Target, 4996_t:CDS:1 from Paraglomus (possibly one domain of the protein): MDKAWSPKEDEILVSLGNREYGKRMRAIYLGHRTAKQCADRWKAIRGYIDRPFTPFECNRIRHLHQMYGPRWRRMSDDLRRSPKMIKECWLAMEEIA

Starting nanobody: QVQLVESGGGLVQPGGSLRLSCAASGFNTLLYVMYWVRQAPGKGPEWLSHMIILIGDTKYTDSVKGRFTISRDNAKNTLYLQMNSLKPDDTAVYYCVARRIRSYELFYWGQGTQVTVSS

Folding the sequences together gives this model.
Amino acid sequence: MDKAWSPKEDEILVSLGNREYGKRMRAIYLGHRTAKQCADRWKAIRGYIDRPFTPFECNRIRHLHQMYGPRWRRMSDDLRRSPKMIKECWLAMEEIA
Amino acid sequence: QVQLVESGGGLVQPGGSLRLSCAASGFNTLLYVMYWVRQAPGKGPEWLSHMIILIGDTKYTDSVKGRFTISRDNAKNTLYLQMNSLKPDDTAVYYCVARRIRSYELFYWGQGTQVTVSS
Repeated sequence: MDKAWSPKEDEILVSLGNREYGKRMRAIYLGHRTAKQCADRWKAIRGYIDRPFTPFECNRIRHLHQMYGPRWRRMSDDLRRSPKMIKECWLAMEEIA
Repeated sequence: QVQLVESGGGLVQPGGSLRLSCAASGFNTLLYVMYWVRQAPGKGPEWLSHMIILIGDTKYTDSVKGRFTISRDNAKNTLYLQMNSLKPDDTAVYYCVARRIRSYELFYWGQGTQVTVSS
């Protein structure tokens, strides 16, 4: 049984995401948790996080859009953010660019 | 019903500091752009700073850049304005203002809080 996850640990996990780069960064920002613990927690988090996007998440969305286009639902699988909110994040970044 | 309530105003001497708060209720600020606007006696409104809440992007007008800092507490749905190095010219009623992202058709205004900078 894993030790209980704090809200702050959940925030870090979600902001790093579930793709290769973010998974590598878990060793830096969640170094007290194993890769399996992070993977299990990622699956256990229900719903979407209802808070502002971090700079890391914004950069991830920008990169993924540049690489693959507007694949909001696919990004949602990696970011634990709704496709609608990911689209809104991208549009907001485009307006300030 | 959307409500914005400012607090933290008062009388302060030149060079002093104040932190204004704007408590938002009746809506999720995540899809909003939040502003600080001030109006001094006999002058038009001056739009000082804003934050695009969804991505944390901030902008400042030149007159307050470096002295004022806009920030937000996600848990409390509260916007802040940290005002440092205050000058008599900063004397005004300060308003919290919100609009929905990508829409300029409706702006919600708080009632304002008075800031007076005087020796």

The site comprised a target loop from Asp50 to Phe53, the helical residue Cys58, and a helical stretch from Met85 to Ile96. Numbering runs sequentially along each chain, without an antibody scheme. All structures and outcomes were computed by a model, and none was verified experimentally. Each variant was compared with the template, the best design up to that point. Replacements were always in the binder, and the starting sequence, which could not be placed reliably on the target, was the first template.

I53T, L54Q and D57R, all in CDR2, together gave a poorer predicted binder. They traded two hydrophobic side chains for polar ones and reversed a charge. Neither design had a dependable pose, so contacts could not explain the difference.

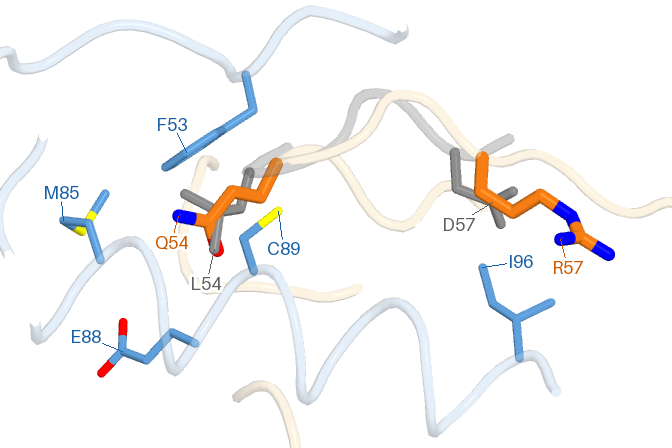
L54Q and D57R near target Phe53, Met85, Glu88, Cys89 and Ile96, with old side chains gray, new ones orange and target residues blue. Only one of the repeated predictions is pictured each time, with dashes for its possible hydrogen bonds; the description keeps to bonds found in a majority of the models.

R102S in CDR3 was a predicted gain. The nanobody now took up a defined pose, in which Ser102 made a backbone hydrogen bond to target Glu95. A small, uncharged residue probably let the loop settle against the helix more easily than arginine did. This variant became the template.

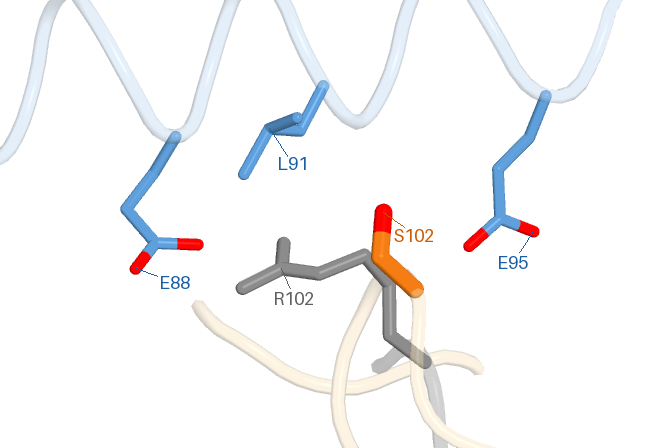
R102S with target Glu88, Leu91 and Glu95.

The combination of L31F, I55T and R99I was predicted to be highly deleterious. In the template, Leu31 of CDR1 lay against target Met85 and Glu88, Ile55 of CDR2 rested on target Cys58, Ala92 and Met93, and Arg99 of CDR3 formed a salt bridge with target Glu95. The variant had no reliable pose, and any of the three replacements could have been responsible.

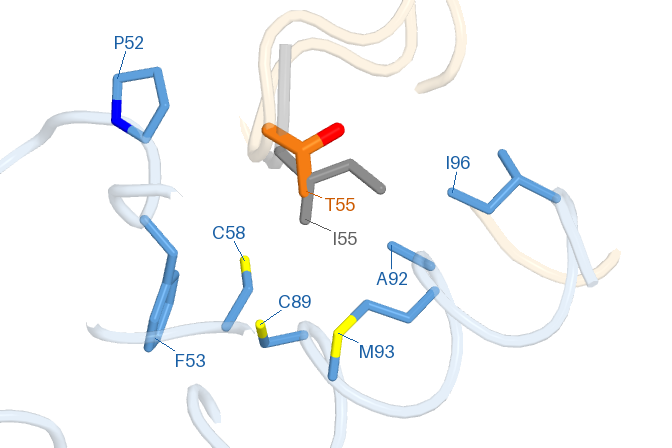
I55T, overlaid on the template's pose, with target Phe53, Cys58, Cys89, Ala92 and Met93.

L54S produced a large predicted loss. Binder Leu54 had made a backbone-to-backbone hydrogen bond with target Phe53 while nestling against Phe53, Glu88 and Cys89. Serine offers the same backbone groups, yet the model could no longer place the nanobody, suggesting that the hydrophobic side chain was needed too.

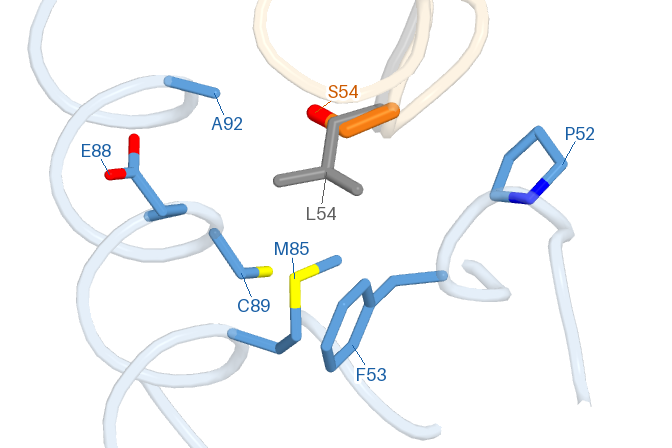
L54S, overlaid on the template's pose, with target Phe53, Glu88 and Cys89.

G56N, S102R and S103T were jointly predicted to be harmful. Binder positions 56 and 103 made no persistent contact before or after. The restored Arg102 formed a salt bridge with target Glu88 and leaned on Leu91, in place of serine's backbone bond to Glu95. Meanwhile, binder Ile52 lost its packing on target Ala92, and binder Ile101 its packing on Leu91. The new salt bridge apparently did not compensate.

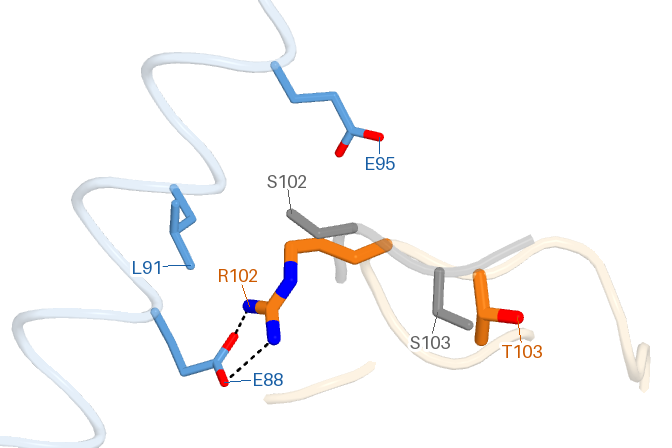
S102R and S103T with target Glu88, Leu91 and Glu95.

I53R was predicted to be neutral. Binder Ile53 had only grazed target Pro52, and arginine grazed Asp50 and Pro52 without forming a salt bridge. Elsewhere, binder Ile55 picked up target Cys89 and Ile96, and Ser102 picked up Leu91, while binder Ile52 slipped off Ala92. Position 53 seemed peripheral, and the template kept isoleucine.

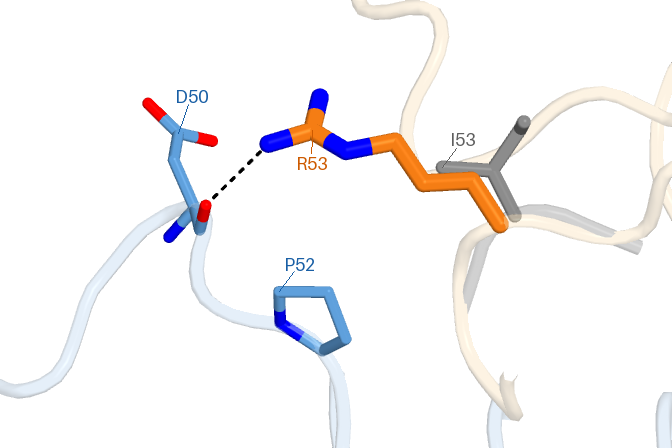
I53R with target Asp50 and Pro52.

With D57Y, the nanobody became a better predicted binder. Both side chains lay against target Ile96, but an aromatic ring is probably a better partner than a carboxylate for that aliphatic residue. The improvement came even though binder Ile52 lost its packing on target Ala92, and Tyr57 was carried forward.

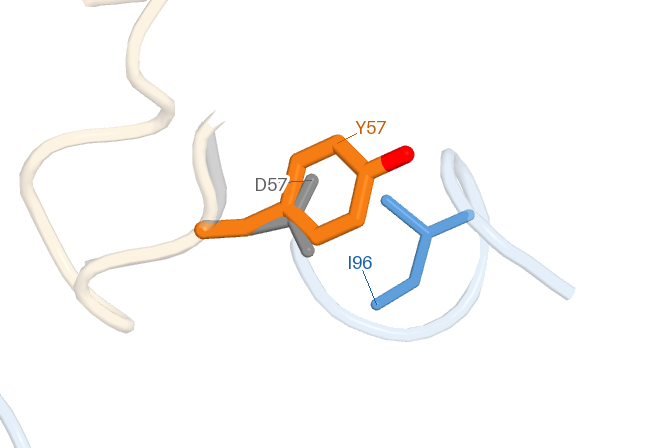
D57Y with target Ile96.

Together, L30F, L54I and G56N were predicted to be beneficial. In CDR1, Phe30 covered the same target residues as leucine had: Asp50, Arg51, Pro52 and Met85. Binder Ile54 preserved the backbone bond to target Phe53 and the packing on Phe53, Glu88 and Cys89. Asn56 brushed target Pro52, where glycine had made no lasting contact. A closer fit to much the same surface was a plausible reason, though no single replacement could be credited. All three entered the template.

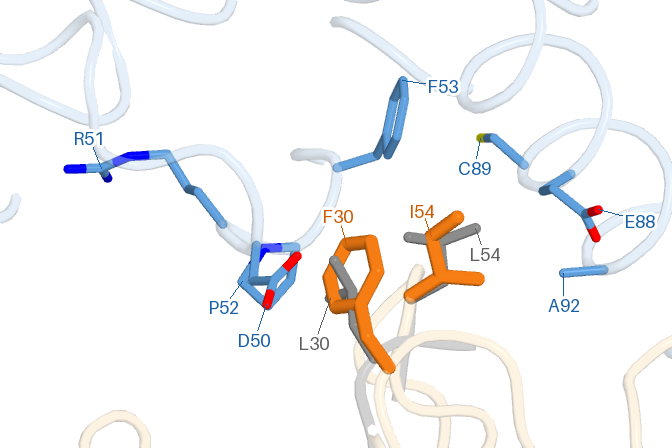
L30F and L54I with target Asp50, Arg51, Pro52, Phe53, Glu88 and Cys89.

L31R led to a predicted loss. Binder Leu31 had sat against target Met85 and Glu88. Arginine kept Met85 but, instead of pairing with Glu88, lay against target Lys84. Bringing two positive charges together likely accounted for the cost.

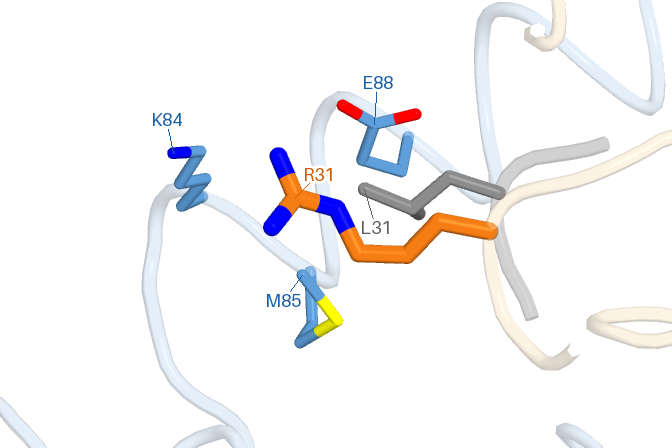
L31R with target Lys84, Met85 and Glu88.

V33S in CDR1 was predicted to be deleterious. Valine had made only glancing contact with target Glu95, whereas serine hydrogen-bonded to it, and binder Ile55 gained contact with target Ile96. However, the backbone bond from binder Ser102 to Glu95 disappeared, so the new bond may merely have displaced a more useful one.

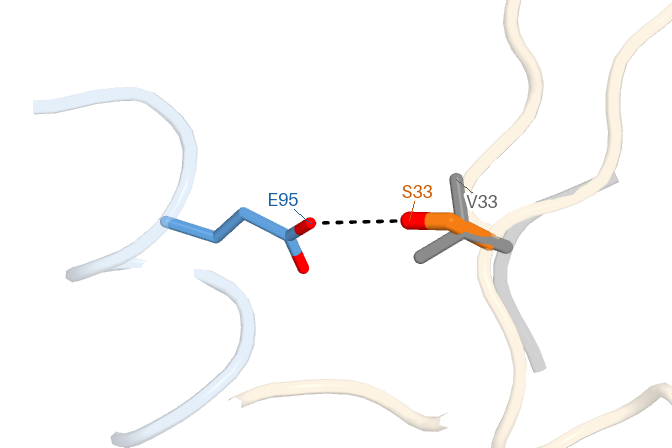
V33S with target Glu95.

Combining Y57S, R100V and I101H made a far poorer predicted binder. Tyr57 had covered target Ile96, while in CDR3 Arg100 had formed a salt bridge with target Glu88 and Ile101 had rested on target Leu91 and Ala92. With two hydrophobic contacts made more polar and a charge removed, no trustworthy pose remained. The individual effects could not be separated.

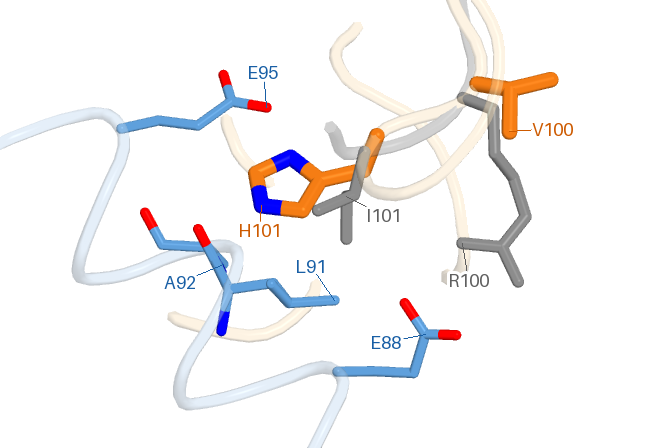
R100V and I101H, overlaid on the template's pose, with target Glu88, Leu91, Ala92 and Glu95.

V33I, I55R and R99A brought a large predicted loss. The first enlarged a side chain at the edge of target Glu95, the second put a charge where isoleucine had met target Cys58, Ala92 and Met93, and the third removed the arginine that paired with Glu95. The model found no convincing pose. Either of the latter two was a plausible cause, but neither was tested alone.

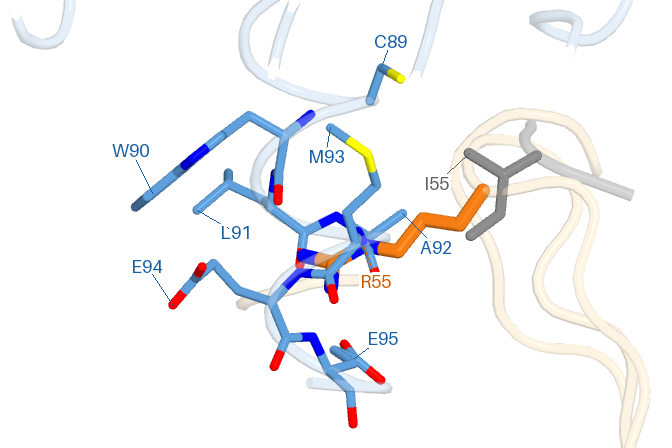
I55R, overlaid on the template's pose, with target residues Cys89 through Glu95.

I55Y was predicted to be very harmful. Isoleucine's fit against target Cys58, Ala92 and Met93 gave way to an uncertain placement of the whole nanobody. Tyrosine is bulkier and carries a hydroxyl, so this patch appeared to need a compact, nonpolar side chain, consistent with the earlier variants containing threonine or arginine here.

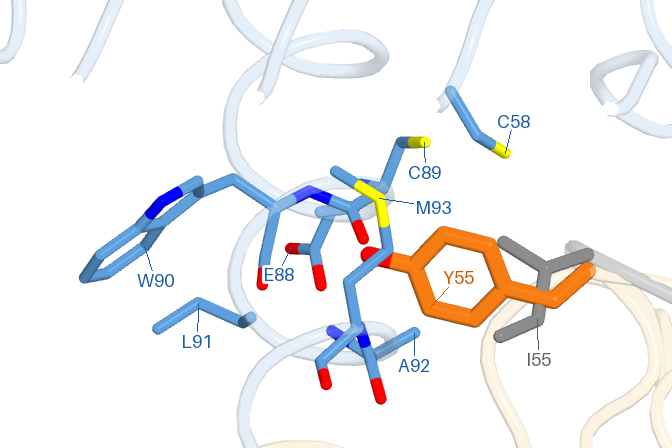
I55Y, overlaid on the template's pose, with target Cys58, Cys89, Ala92 and Met93.

For R100F, the predicted loss was large. Phenylalanine could not reproduce the salt bridge from binder Arg100 to target Glu88, and the pose became unreliable. As a lone replacement, it pointed to that charge pair as an important anchor, in agreement with the variant containing Val100.

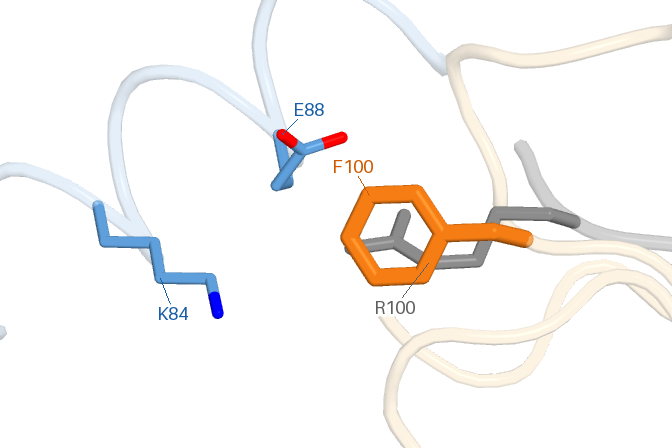
R100F with target Lys84 and Glu88.

I52S in CDR2 yielded a poorer predicted binder. Isoleucine had lightly touched target Ala92, Glu95 and Ile96, and serine retained only a faint contact with Ala92. Even marginal hydrophobic cover seemed to count, although isoleucine may also have supported its own loop.

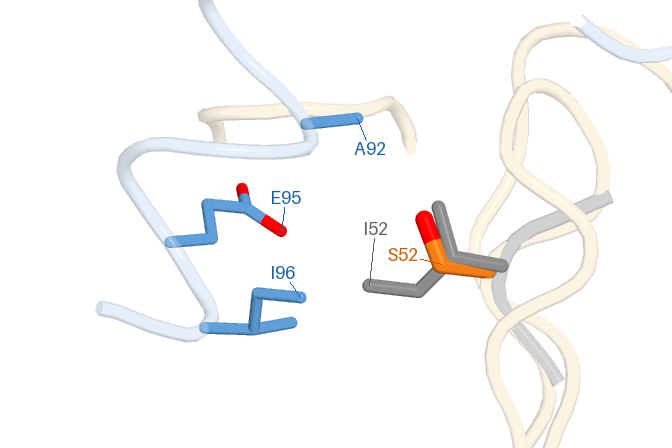
I52S with target Ala92, Glu95 and Ile96.

Y57A was predicted to be harmful. Tyrosine had lain against target Ile96, while alanine made no consistent target contact. Taken with the earlier aspartate comparison, this suggested that binder position 57 needed both reach and a broad nonpolar face.

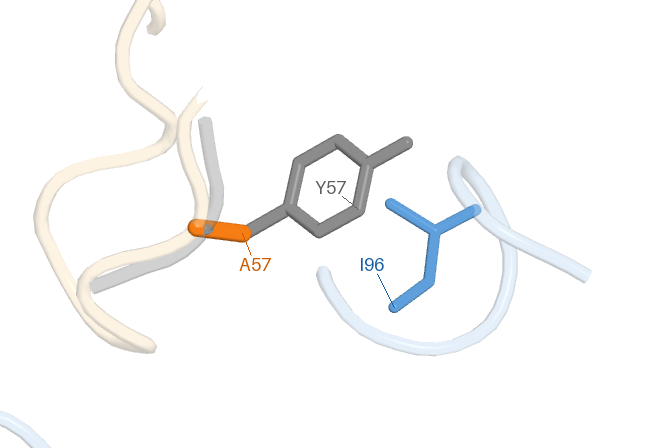
Y57A with target Ile96.

S102E resulted in a much poorer predicted binder. Binder Ser102 had made the backbone bond to target Glu95, and with glutamate no dependable pose emerged. Repulsion from target Glu94 and Glu95 was a possible cause. Since arginine had also fared worse than serine, side-chain length may have mattered as well as charge.

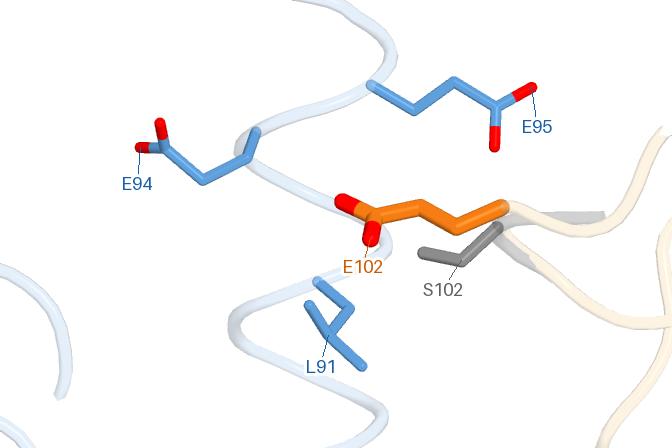
S102E with target Leu91, Glu94 and Glu95.

The best design overall carried L30F, L54I, G56N, D57Y and R102S. It was a far better predicted binder than the start, although its modelled interface was only moderately confident.

Final nanobody: QVQLVESGGGLVQPGGSLRLSCAASGFNTFLYVMYWVRQAPGKGPEWLSHMIIIINYTKYTDSVKGRFTISRDNAKNTLYLQMNSLKPDDTAVYYCVARRISSYELFYWGQGTQVTVSS

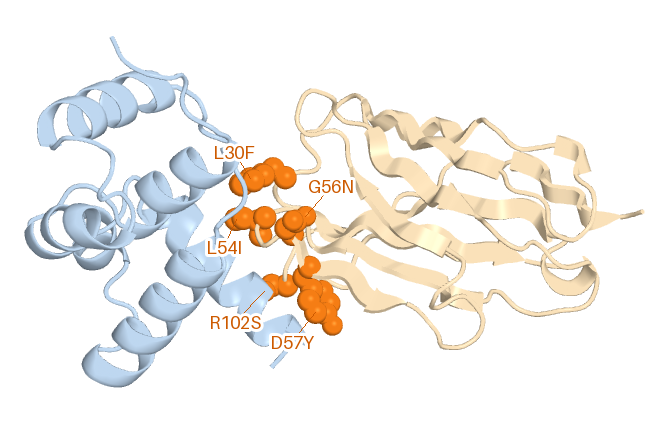
The final complex, with the target pale blue, the binder pale orange and the side chains that differ from the start as orange spheres.

For this target, the predictions favored hydrophobic cover from CDR1 and CDR2, with CDR3 supplying the charge pairs. Binder Phe30 spanned the target's Asp50 to Pro52 and Met85, and Leu31 sat on Met85 and Glu88. Binder position 54 suited leucine or isoleucine, packed beside a backbone bond to target Phe53. Position 55 favored compact isoleucine against target Cys58, Ala92 and Met93, and position 57 favored tyrosine over target Ile96. Binder Ile52 and Val33 were worth keeping despite their light contacts, whereas position 53 tolerated arginine.

In CDR3, the favored arrangement paired Arg99 with target Glu95 and Arg100 with Glu88, laid Ile101 on Leu91 and Ala92, and kept a small, uncharged Ser102 for the backbone bond to Glu95. The evidence for Arg100 and Ser102 was the more direct, since Arg99 and Ile101 were only replaced in combinations. The predictions argued against positive charge at binder position 31 near target Lys84, long charged side chains at 102, a bulky ring at 55, small side chains at 52, 54 or 57, and new polar contacts that came at the expense of existing ones.